# Designing an antibody Fv against desulfoferrodoxin

The target was desulfoferrodoxin from Methanomicrobiaceae: MTGMPVLYKCDKCGKVIMITSSGEGKLVCCDQDMRLLEAKTADFKNEKHVPIIEKSAGGIKVTVGSIIHPMTEEHHIEWIAVVDGDKFMAKCLKPGDEPVAEFPISNTNVKAFEYCNIHEFWSNGK

The starting Fv, with its heavy (H:) and light (L:) chains each numbered sequentially, was: VH: EVQLVQSGAEVKKPGSSVKVSCKASGGTANQYTDSWVRQAPGQGLEWMGVIIPSWDETNYAQKFQGRVTITADESTSTAYMELSSLRSEDTAVYYCAREEYIFGTRKRIIYWGQGTLVTVSS VL: NFMLTQPHSVSESPGKTVTISCTRSSGSVGYNYFQWYQQRPGSAPTTVIYDNNKRPSGVPDRFSGSIDSSSNSASLTISGLKTEDEADYYCQSVDKNKIFKVFGGGTKLTVL

Computed backbone of the complex, before any changes:
């Protein structure tokens, strides 16, 4: 996986899937077509959803966002991911975690992604 | 360890508004939510809405949309619930409930206030 | 949305075990956590189970919670029943987006 993750969502049950190998078929869940998720890159209030990358002692640190995102049951980040060349790495998060992930890579100019249970799929646009 | 103390009982006339407060003491949470739940006499618990104070984010049950306003003051650790256009069927005990989140623990701790009786009588 | 259905009342003798069910009308119980609250007459609710099966500090280990995917239900089990356990019990869960909380109708537990 060398680019943007391809995600589909069922609007009836909330299931989200990632395509790891492409195919021509339709994705159907709960008797309806699944919706392709487009990663958002614009910040609603400048600081909220766009993943922020910083260098850390062990590699890079990705934070959502410059105003720390809620991590309550009602509103939280479900995962943070990065793509660096042919590497895809993710950290799954739950309510009560910090909205932060560290990855053991030295390149700070990578694609970063996050999924919010309310506002869905976001990217740093790289 | 967290104690939620609510404002005192109120008697209101139909058509008026009530604002109930809920002050927390003793918490160390990184983030929290405050929900409001009511209980009419002899009835069960009914969820009204929630606030996430860190983002000033509210969500209301559809039944109360347009009549309820939930606010918070993080500096005093106090949440408020205001219900307008009161009717006799709004007579109930109103509870605040706080869910606390402490980063690194994944514990979810749910505290309840003592309740505030609101009586709406003509 | 969905409903949580509880029996109106249950009764059992001191020392015995009681199980209170909470059936979710739609959506799988495996996706959204259940809480259980105890309410003694004239008192505010207190939390006895959170996140399906976890006990808050101070809640005796004779209180336990579980979920069952086949019946799409949550259950509260109280073993070694004591007269002080006589109360109303409410289950609670959330909608698929984890925003709207829903309570069951409540179950009155009588200890004979």
């Amino acid at each position: 996986m060398t680019g943007m993750p391809v995600l589909y969502k069922c609007d009836k049950c909330g299931k989200v899937i990632m395509i790891t190998s492409s195919g021509e078929g339709k994705l159907v869940c709960c008797d309806q077509d699944m919706r392709l998720l487009e990663a958002k890159t614009a910040d609603f209030k400048n600081e909220k959803h766009v993943p922020i990358i910083e260098k850390s002692a062990g590699g890079i640190k990705v934070t959502v966002g410059s105003i720390i995102h809620p991590m309550t049951e009602e509103h939280h980040i479900e995962w943070i991911a990065v793509v660096d060349g042919d590497k895809f790495m993710a950290k799954c998060l739950k309510p009560g975690d910090e909205p932060v992930a560290e990855f053991p890579i030295s390149n700070t100019n990578v694609k970063a992604f996050e999924y919010c249970n309310i506002h869905e799929f976001w990217s740093n646009g790289k | 360890e967290v104690q939620l103390v609510q404002s005192g009982a109120e008697v209101k006339k139909p058509g008026s508004s009530v604002k109930v407060s809920c002050k927390a003491s003793g918490g160390t949470a990184n983030q929290y939510t405050d929900s409001w739940v009511r209980q009419a006499p002899g009835q069960g618990l009914e969820w009204m809405g929630v606030i996430i104070p860190s983002w000033d984010e509210t969500n209301y049950a559809q039944k109360f949309q347009g009549r309820v306003t939930i606010t918070a003051d993080e500096s005093t650790s106090t949440a408020y619930m205001e219900l307008s256009s009161l009717r006799s069927e709004d007579t109930a005990v109103y509870y605040c409930a706080r869910e606390e989140y402490i980063f690194g623990t994944r514990k979810r701790i749910i505290y309840w206030g003592q309740g505030t009786l609101v009586t709406v009588s003509s | 949305n969905f409903m949580l259905t509880q029996p109106h009342s249950v009764s059992e003798s001191p020392g015995k075990t009681v199980t209170i069910s909470c059936t979710r009308s739609s959506g799988s119980v495996g996706y959204n956590y259940f809480q259980w609250y105890q309410q003694r007459p004239g008192s505010a609710p207190t939390t006895v189970i959170y996140d399906n099966n976890k006990r808050p500090s101070g809640v005796p280990d004779r209180f336990s919670g579980s979920i069952d995917s086949s019946s799409n239900s949550a259950s509260l089990t109280i073993s070694g029943l004591k007269t002080e356990d006589e109360a109303d019990y409410y289950c609670q869960s959330v909608d698929k987006n984890k925003i709207f909380k829903v309570f069951g109708g409540g179950t009155k537990l009588t200890v004979l």

All structures and binding outcomes here were predicted by computer rather than measured.

Round 1. H:Thr33Asn, in CDR-H1, greatly weakened predicted binding. The threonine had rested against target Thr72, whereas the variant could not be placed reliably on the target. A small, branched side chain may have suited this spot better than a polar amide. The starting design remained the parent sequence, the best so far and the basis for the next change.

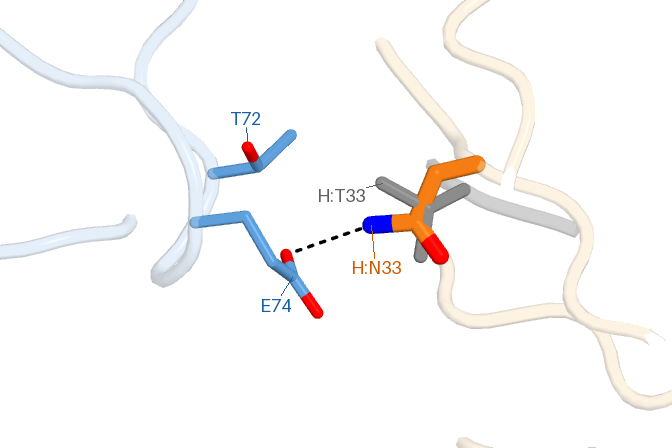
H:Thr33Asn is shown near target Thr72 and Glu74, with the old side chain gray, the new one orange and target residues blue. Here and below, any dashes link polar atoms that lie close in one sampled model; some don't hold up in repeat predictions, and the text doesn't count them.

Round 2. Checked together in silico, H:Ile52Trp, H:Arg106Lys and L:Ile99Pro looked like a wash. In CDR-H2, the tryptophan kept isoleucine's contacts with target Pro70 and His75, reached Glu74 and hydrogen-bonded to Thr72. In CDR-H3, lysine preserved the salt bridge to target Asp97 but lost arginine's contact with Lys94. In CDR-L3, proline touched target Glu74 as well as Ile118. Gains and losses may have cancelled, and none of the changes was kept.

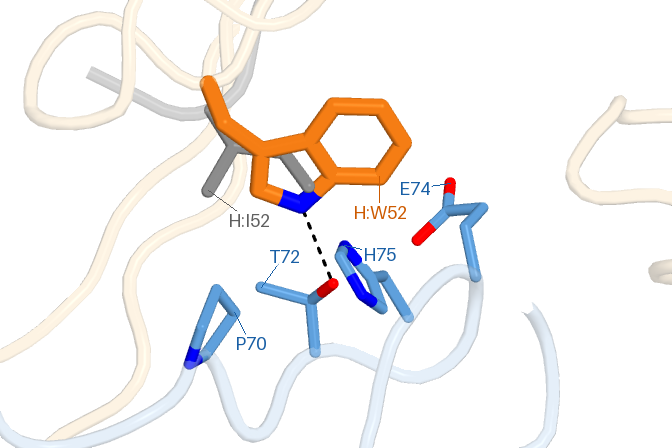
H:Ile52Trp is shown with target Pro70, Thr72, Glu74 and His75.

Round 3. The H:Ile109Val variant was set against the parent sequence, and its predicted binding was indistinguishable. Neither side chain at this CDR-H3 position steadily touched the target. A new contact between H:Phe103 and target Ile68 brought no evident benefit, and isoleucine stayed.

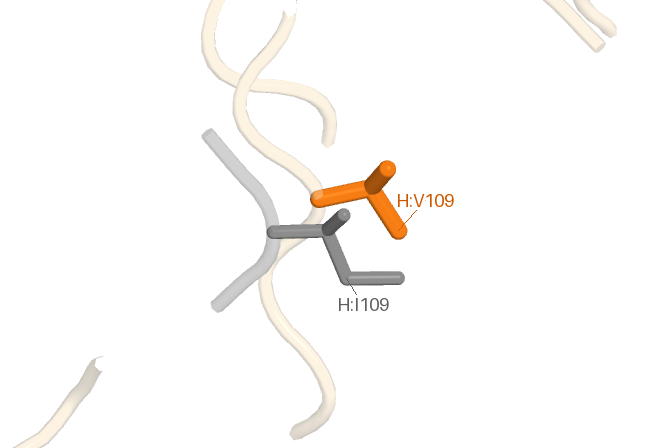
H:Ile109Val is shown with no target residue near enough to draw.

Round 4. With H:Gly104Gln in place, modelled binding was weaker than for the parent sequence. The backbone of this CDR-H3 glycine had hydrogen-bonded to that of target Gly96. The variant gave no dependable structure, but so close an approach may require glycine's small size or flexibility. Glycine was retained.

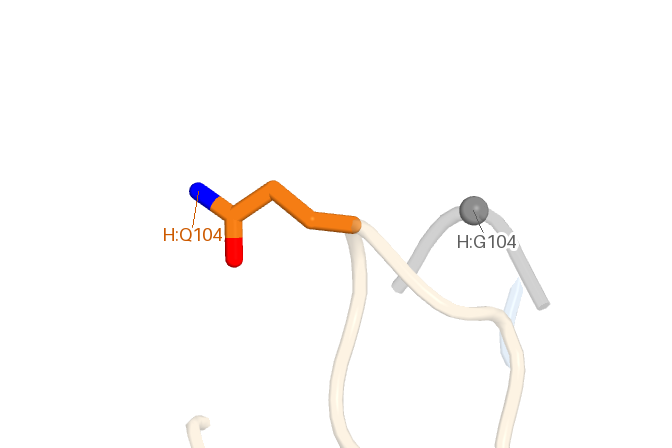
H:Gly104Gln is shown with no target residue in drawing range.

Round 5. The interaction made by the L:Phe100Thr variant kept the predicted strength of the parent sequence. Neither the aromatic ring nor the small polar replacement made lasting contact with the target, which probably explained the tolerance at this CDR-L3 position. The change was dropped.

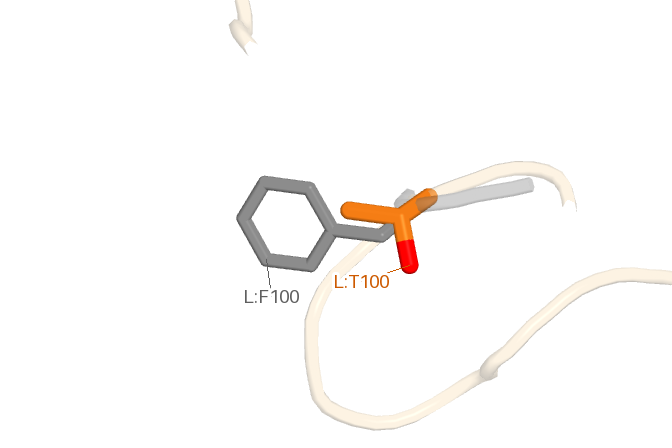
L:Phe100Thr is shown with no target residue close enough to include.

Round 6. As a variant of the parent sequence, L:Ile99Met was predicted to be a stronger binder. Isoleucine had packed against target Ile118, and methionine held that contact while extending to Glu74. Proline had also reached both in round 2, alongside other changes and without a gain, so the benefit may have come from how the long, flexible side chain fitted. The change was carried forward.

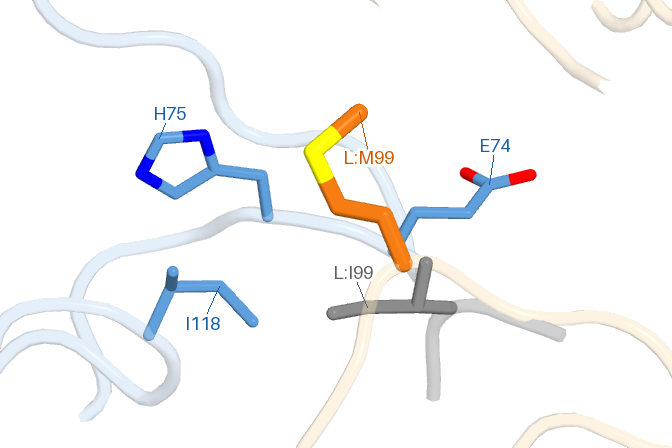
L:Ile99Met is shown with target Glu74, His75 and Ile118.

Round 7. H:Arg108Lys, in CDR-H3, left predicted binding as it was. Arginine had both leaned on target Glu73 and formed a salt bridge with it. Lysine kept only the bridge, suggesting that arginine's extra packing mattered little. The parent sequence stood.

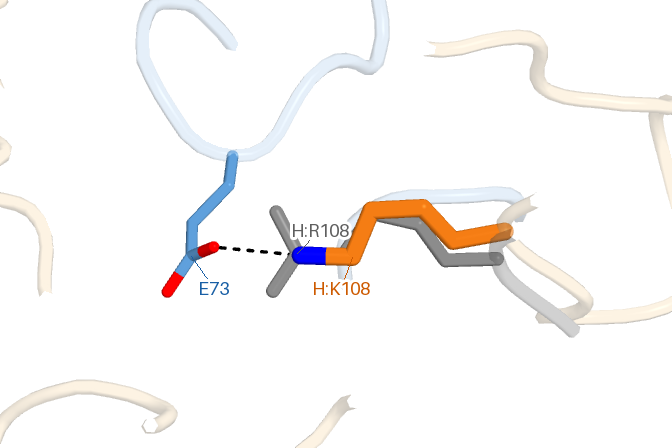
H:Arg108Lys is shown beside target Glu73.

Round 8. Checked in silico, L:Lys101Ala looked like neither an upgrade nor a downgrade. Shortening this CDR-L3 side chain removed its salt bridge to target Glu74 and left it without a steady contact. A salt bridge can contribute little overall because both charges must shed water to pair, which may have applied here. Alanine was not adopted.

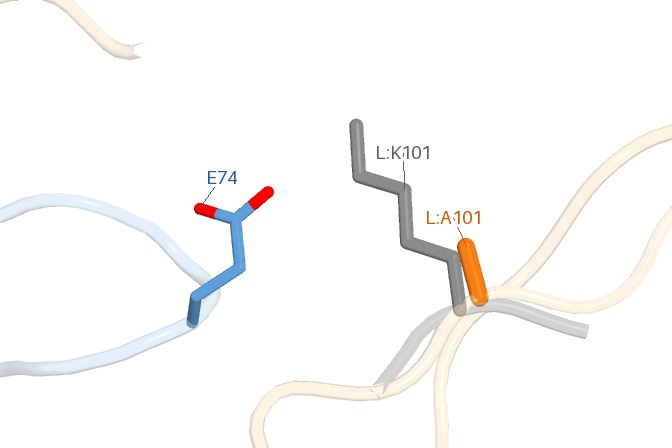
L:Lys101Ala is shown beside target Glu74.

Round 9. When H:Glu99Lys was set against the parent sequence, computed binding was about the same. This CDR-H3 glutamate had sat near the like charges of target Glu73 and Glu74. Lysine formed a salt bridge to Glu73, but H:Arg108 lost its own bridge and packing there. One positive residue seemed to have displaced another, and the change was set aside.

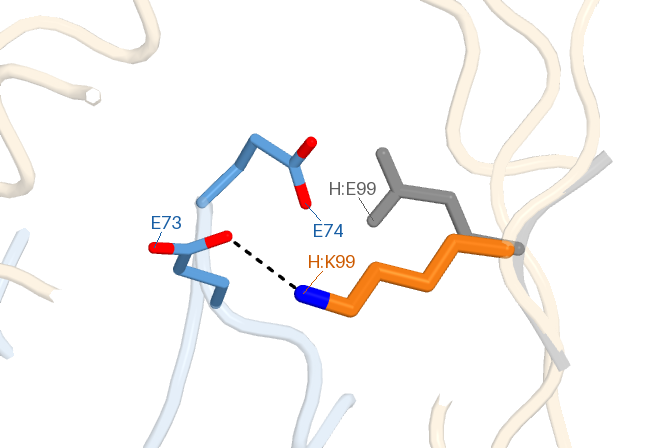
H:Glu99Lys is shown with target Glu73 and Glu74.

Round 10. With H:Glu99Val in place, predicted binding was stronger than for the parent sequence. Valine made no steady target contact, and L:Tyr33 lost its packing against target Glu73. The likely gain was relief from charge repulsion, without the competition for Glu73 that lysine had apparently introduced. Valine entered the parent sequence.

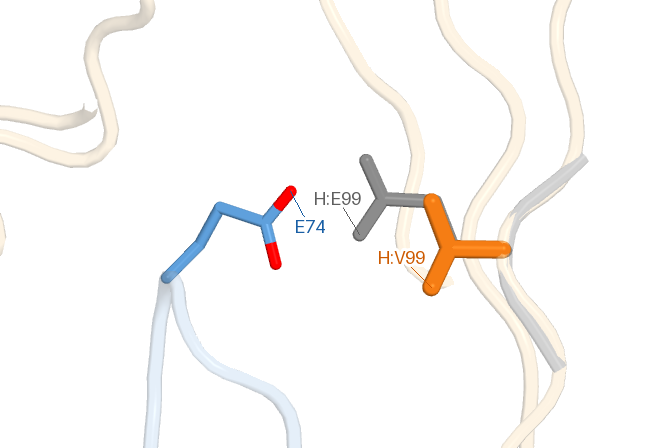
H:Glu99Val is shown near target Glu74.

Round 11. The modelled interaction of the H:Glu57Leu variant lost strength against the parent sequence. In CDR-H2, glutamate had both touched and hydrogen-bonded to target His75, whereas leucine could only touch it. Elsewhere, H:Tyr101 lost contact with target Pro95, while H:Phe103 met target Met71 and L:Tyr33 met target Glu73. The added packing apparently could not replace the polar bond, and glutamate stayed.

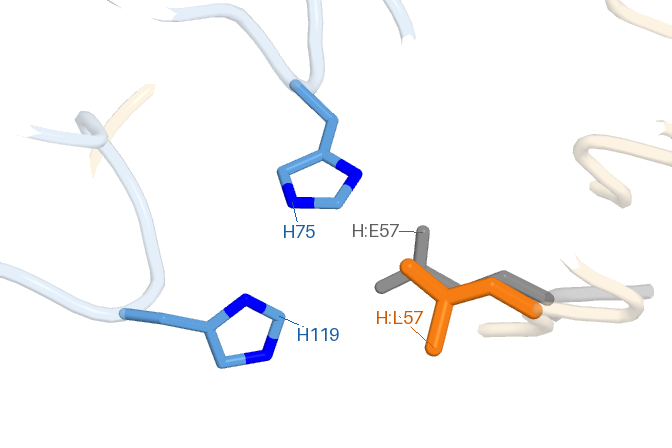
H:Glu57Leu is shown with target His75 and His119.

Round 12. The variant combining H:Trp55Thr, H:Tyr101Asp and L:Lys96Asn was predicted to be a far weaker binder. In CDR-H2, H:Trp55 had lain against target Lys48, His49, His69, Pro70 and His75 and hydrogen-bonded to the Ile68 backbone. In CDR-H3, H:Tyr101 had touched target Thr72 and Pro95 and bonded to the Glu73 backbone. In CDR-L3, L:Lys96 had made a salt bridge to target Glu78 and a backbone hydrogen bond to Asn117. No trustworthy arrangement emerged for the variant, which was discarded. Lost aromatic surface and added negative charge near an acidic loop were plausible causes, but no single change could be blamed.

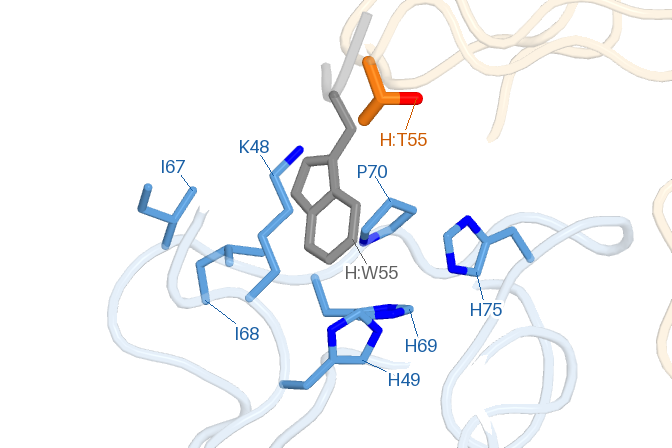
H:Trp55Thr is shown with target Lys48, His49, Ile67, Ile68, His69, Pro70 and His75.

Round 13. L:Val94His, in CDR-L3, strengthened predicted binding. Valine had only rested against target Glu73, while histidine also hydrogen-bonded to it, probably making a better partner for the carboxylate. That glutamate also gained a salt bridge from L:Lys101, although it now lay near the like charge of L:Asp51. Histidine was carried forward.

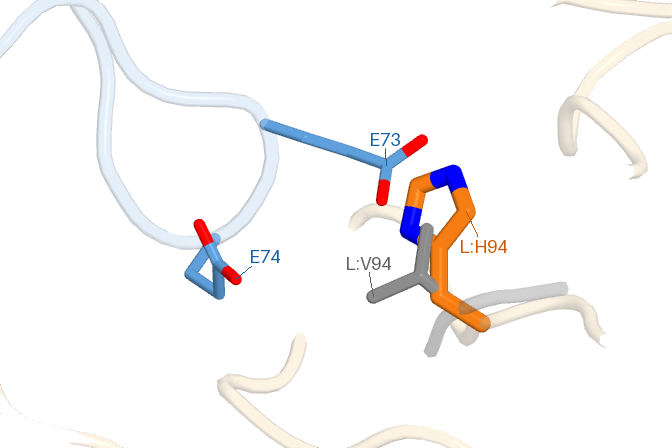
L:Val94His is shown with target Glu73 and Glu74.

Round 14. Checked together in silico, H:Gln31Trp, H:Tyr101Asn and L:Met99His looked like a large downgrade. In CDR-H1, H:Gln31 had hydrogen-bonded to the backbone of target His69 and Met71 and touched Pro70. H:Tyr101 had covered target Thr72, Pro95 and Gly96 while bonding to the Glu73 backbone, and L:Met99 had lain against target Glu74 and Ile118. The variant's placement was too uncertain to show new contacts or separate the causes, and the parent sequence was kept.

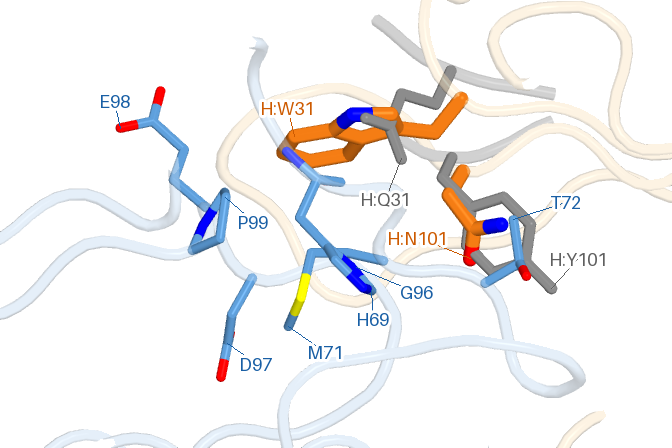
H:Gln31Trp and H:Tyr101Asn are shown with target His69, Met71, Thr72 and Gly96 through Pro99.

Round 15. The variant carrying L:Tyr33Arg, L:Phe100Ile and L:Lys101Ala was set against the parent sequence, and its predicted binding was superior. In CDR-L1, tyrosine had only grazed target Glu73 and Lys94, whereas arginine made a salt bridge and a backbone hydrogen bond to Glu73. L:Ile100, like phenylalanine, had no steady contact, and L:Ala101 gave up lysine's bridges to target Glu73 and Glu74. Nearby, L:Asn32 gained a hydrogen bond to Glu73, L:His94 switched its bond to Glu74, and both the L:Asp51 repulsion and the H:Arg108 packing at Glu73 faded. Arginine was a plausible contributor but was never tested alone. All three changes were kept.

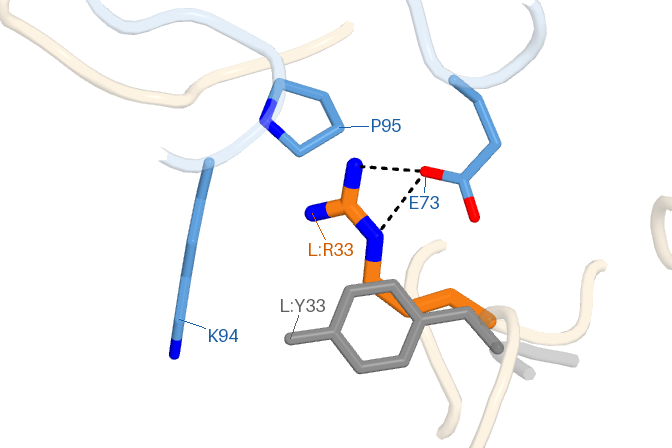
L:Tyr33Arg is shown with target Glu73, Lys94 and Pro95.

Round 16. With H:Arg108Lys in place on this newer background, predicted binding was about the same as for the parent sequence. Arginine now only brushed target Glu73, and lysine formed a salt bridge to it. This perhaps added little because L:Arg33 already paired with that charge. The change was not kept.

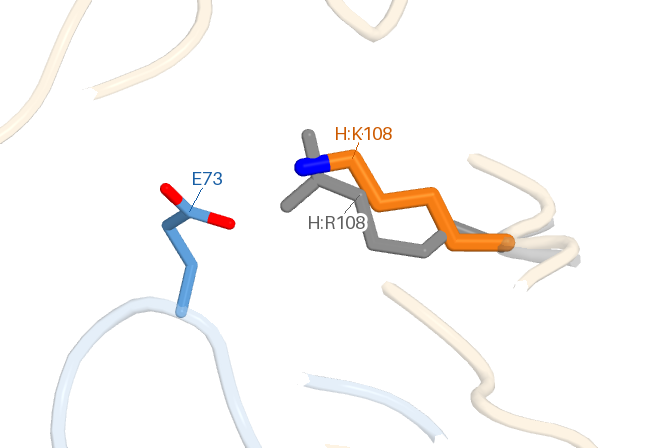
H:Arg108Lys is shown with target Glu73.

The best design carried H:Glu99Val, L:Tyr33Arg, L:Val94His, L:Ile99Met, L:Phe100Ile and L:Lys101Ala. It had a confidently modelled interface and was predicted to bind far better than the start.

Its sequence was: VH: EVQLVQSGAEVKKPGSSVKVSCKASGGTANQYTDSWVRQAPGQGLEWMGVIIPSWDETNYAQKFQGRVTITADESTSTAYMELSSLRSEDTAVYYCARVEYIFGTRKRIIYWGQGTLVTVSS VL: NFMLTQPHSVSESPGKTVTISCTRSSGSVGYNRFQWYQQRPGSAPTTVIYDNNKRPSGVPDRFSGSIDSSSNSASLTISGLKTEDEADYYCQSHDKNKMIAVFGGGTKLTVL

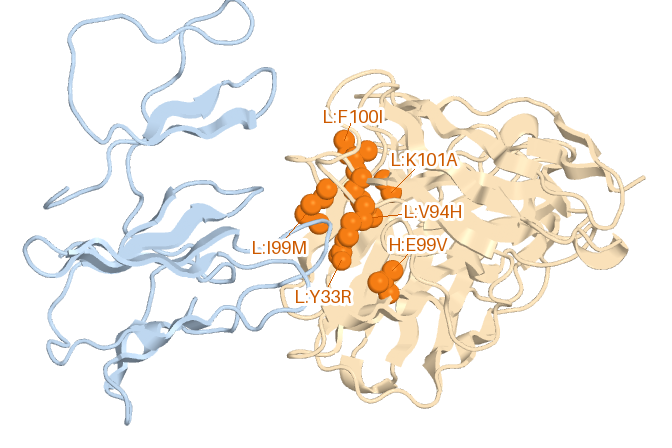
The final complex is shown with the target pale blue, the binder pale orange and side chains that differ from the start as orange spheres.

Around the target's acidic Glu73 and Glu74, the predictions favored a neutral residue at H:99, a hydrogen-bonding histidine at L:94 and a flexible methionine at L:99 that also reached target Ile118. They also favored arginine at L:33, as part of a combined change. Salt bridges alone were a poor guide, since adding or removing one often made no difference.

Elsewhere, they favored keeping a small threonine at H:33, a hydrogen-bonding glutamate at H:57 facing target His75, and glycine at H:104 against the target backbone. The aromatic H:Trp55 and H:Tyr101 and the polar H:Gln31 also appeared to carry the interface, though they were replaced only in combinations. The predictions argued against negative charge at H:99, a bulky side chain at H:104, trading the polar bond at H:57 for packing alone, and combinations that stripped away those aromatic rings.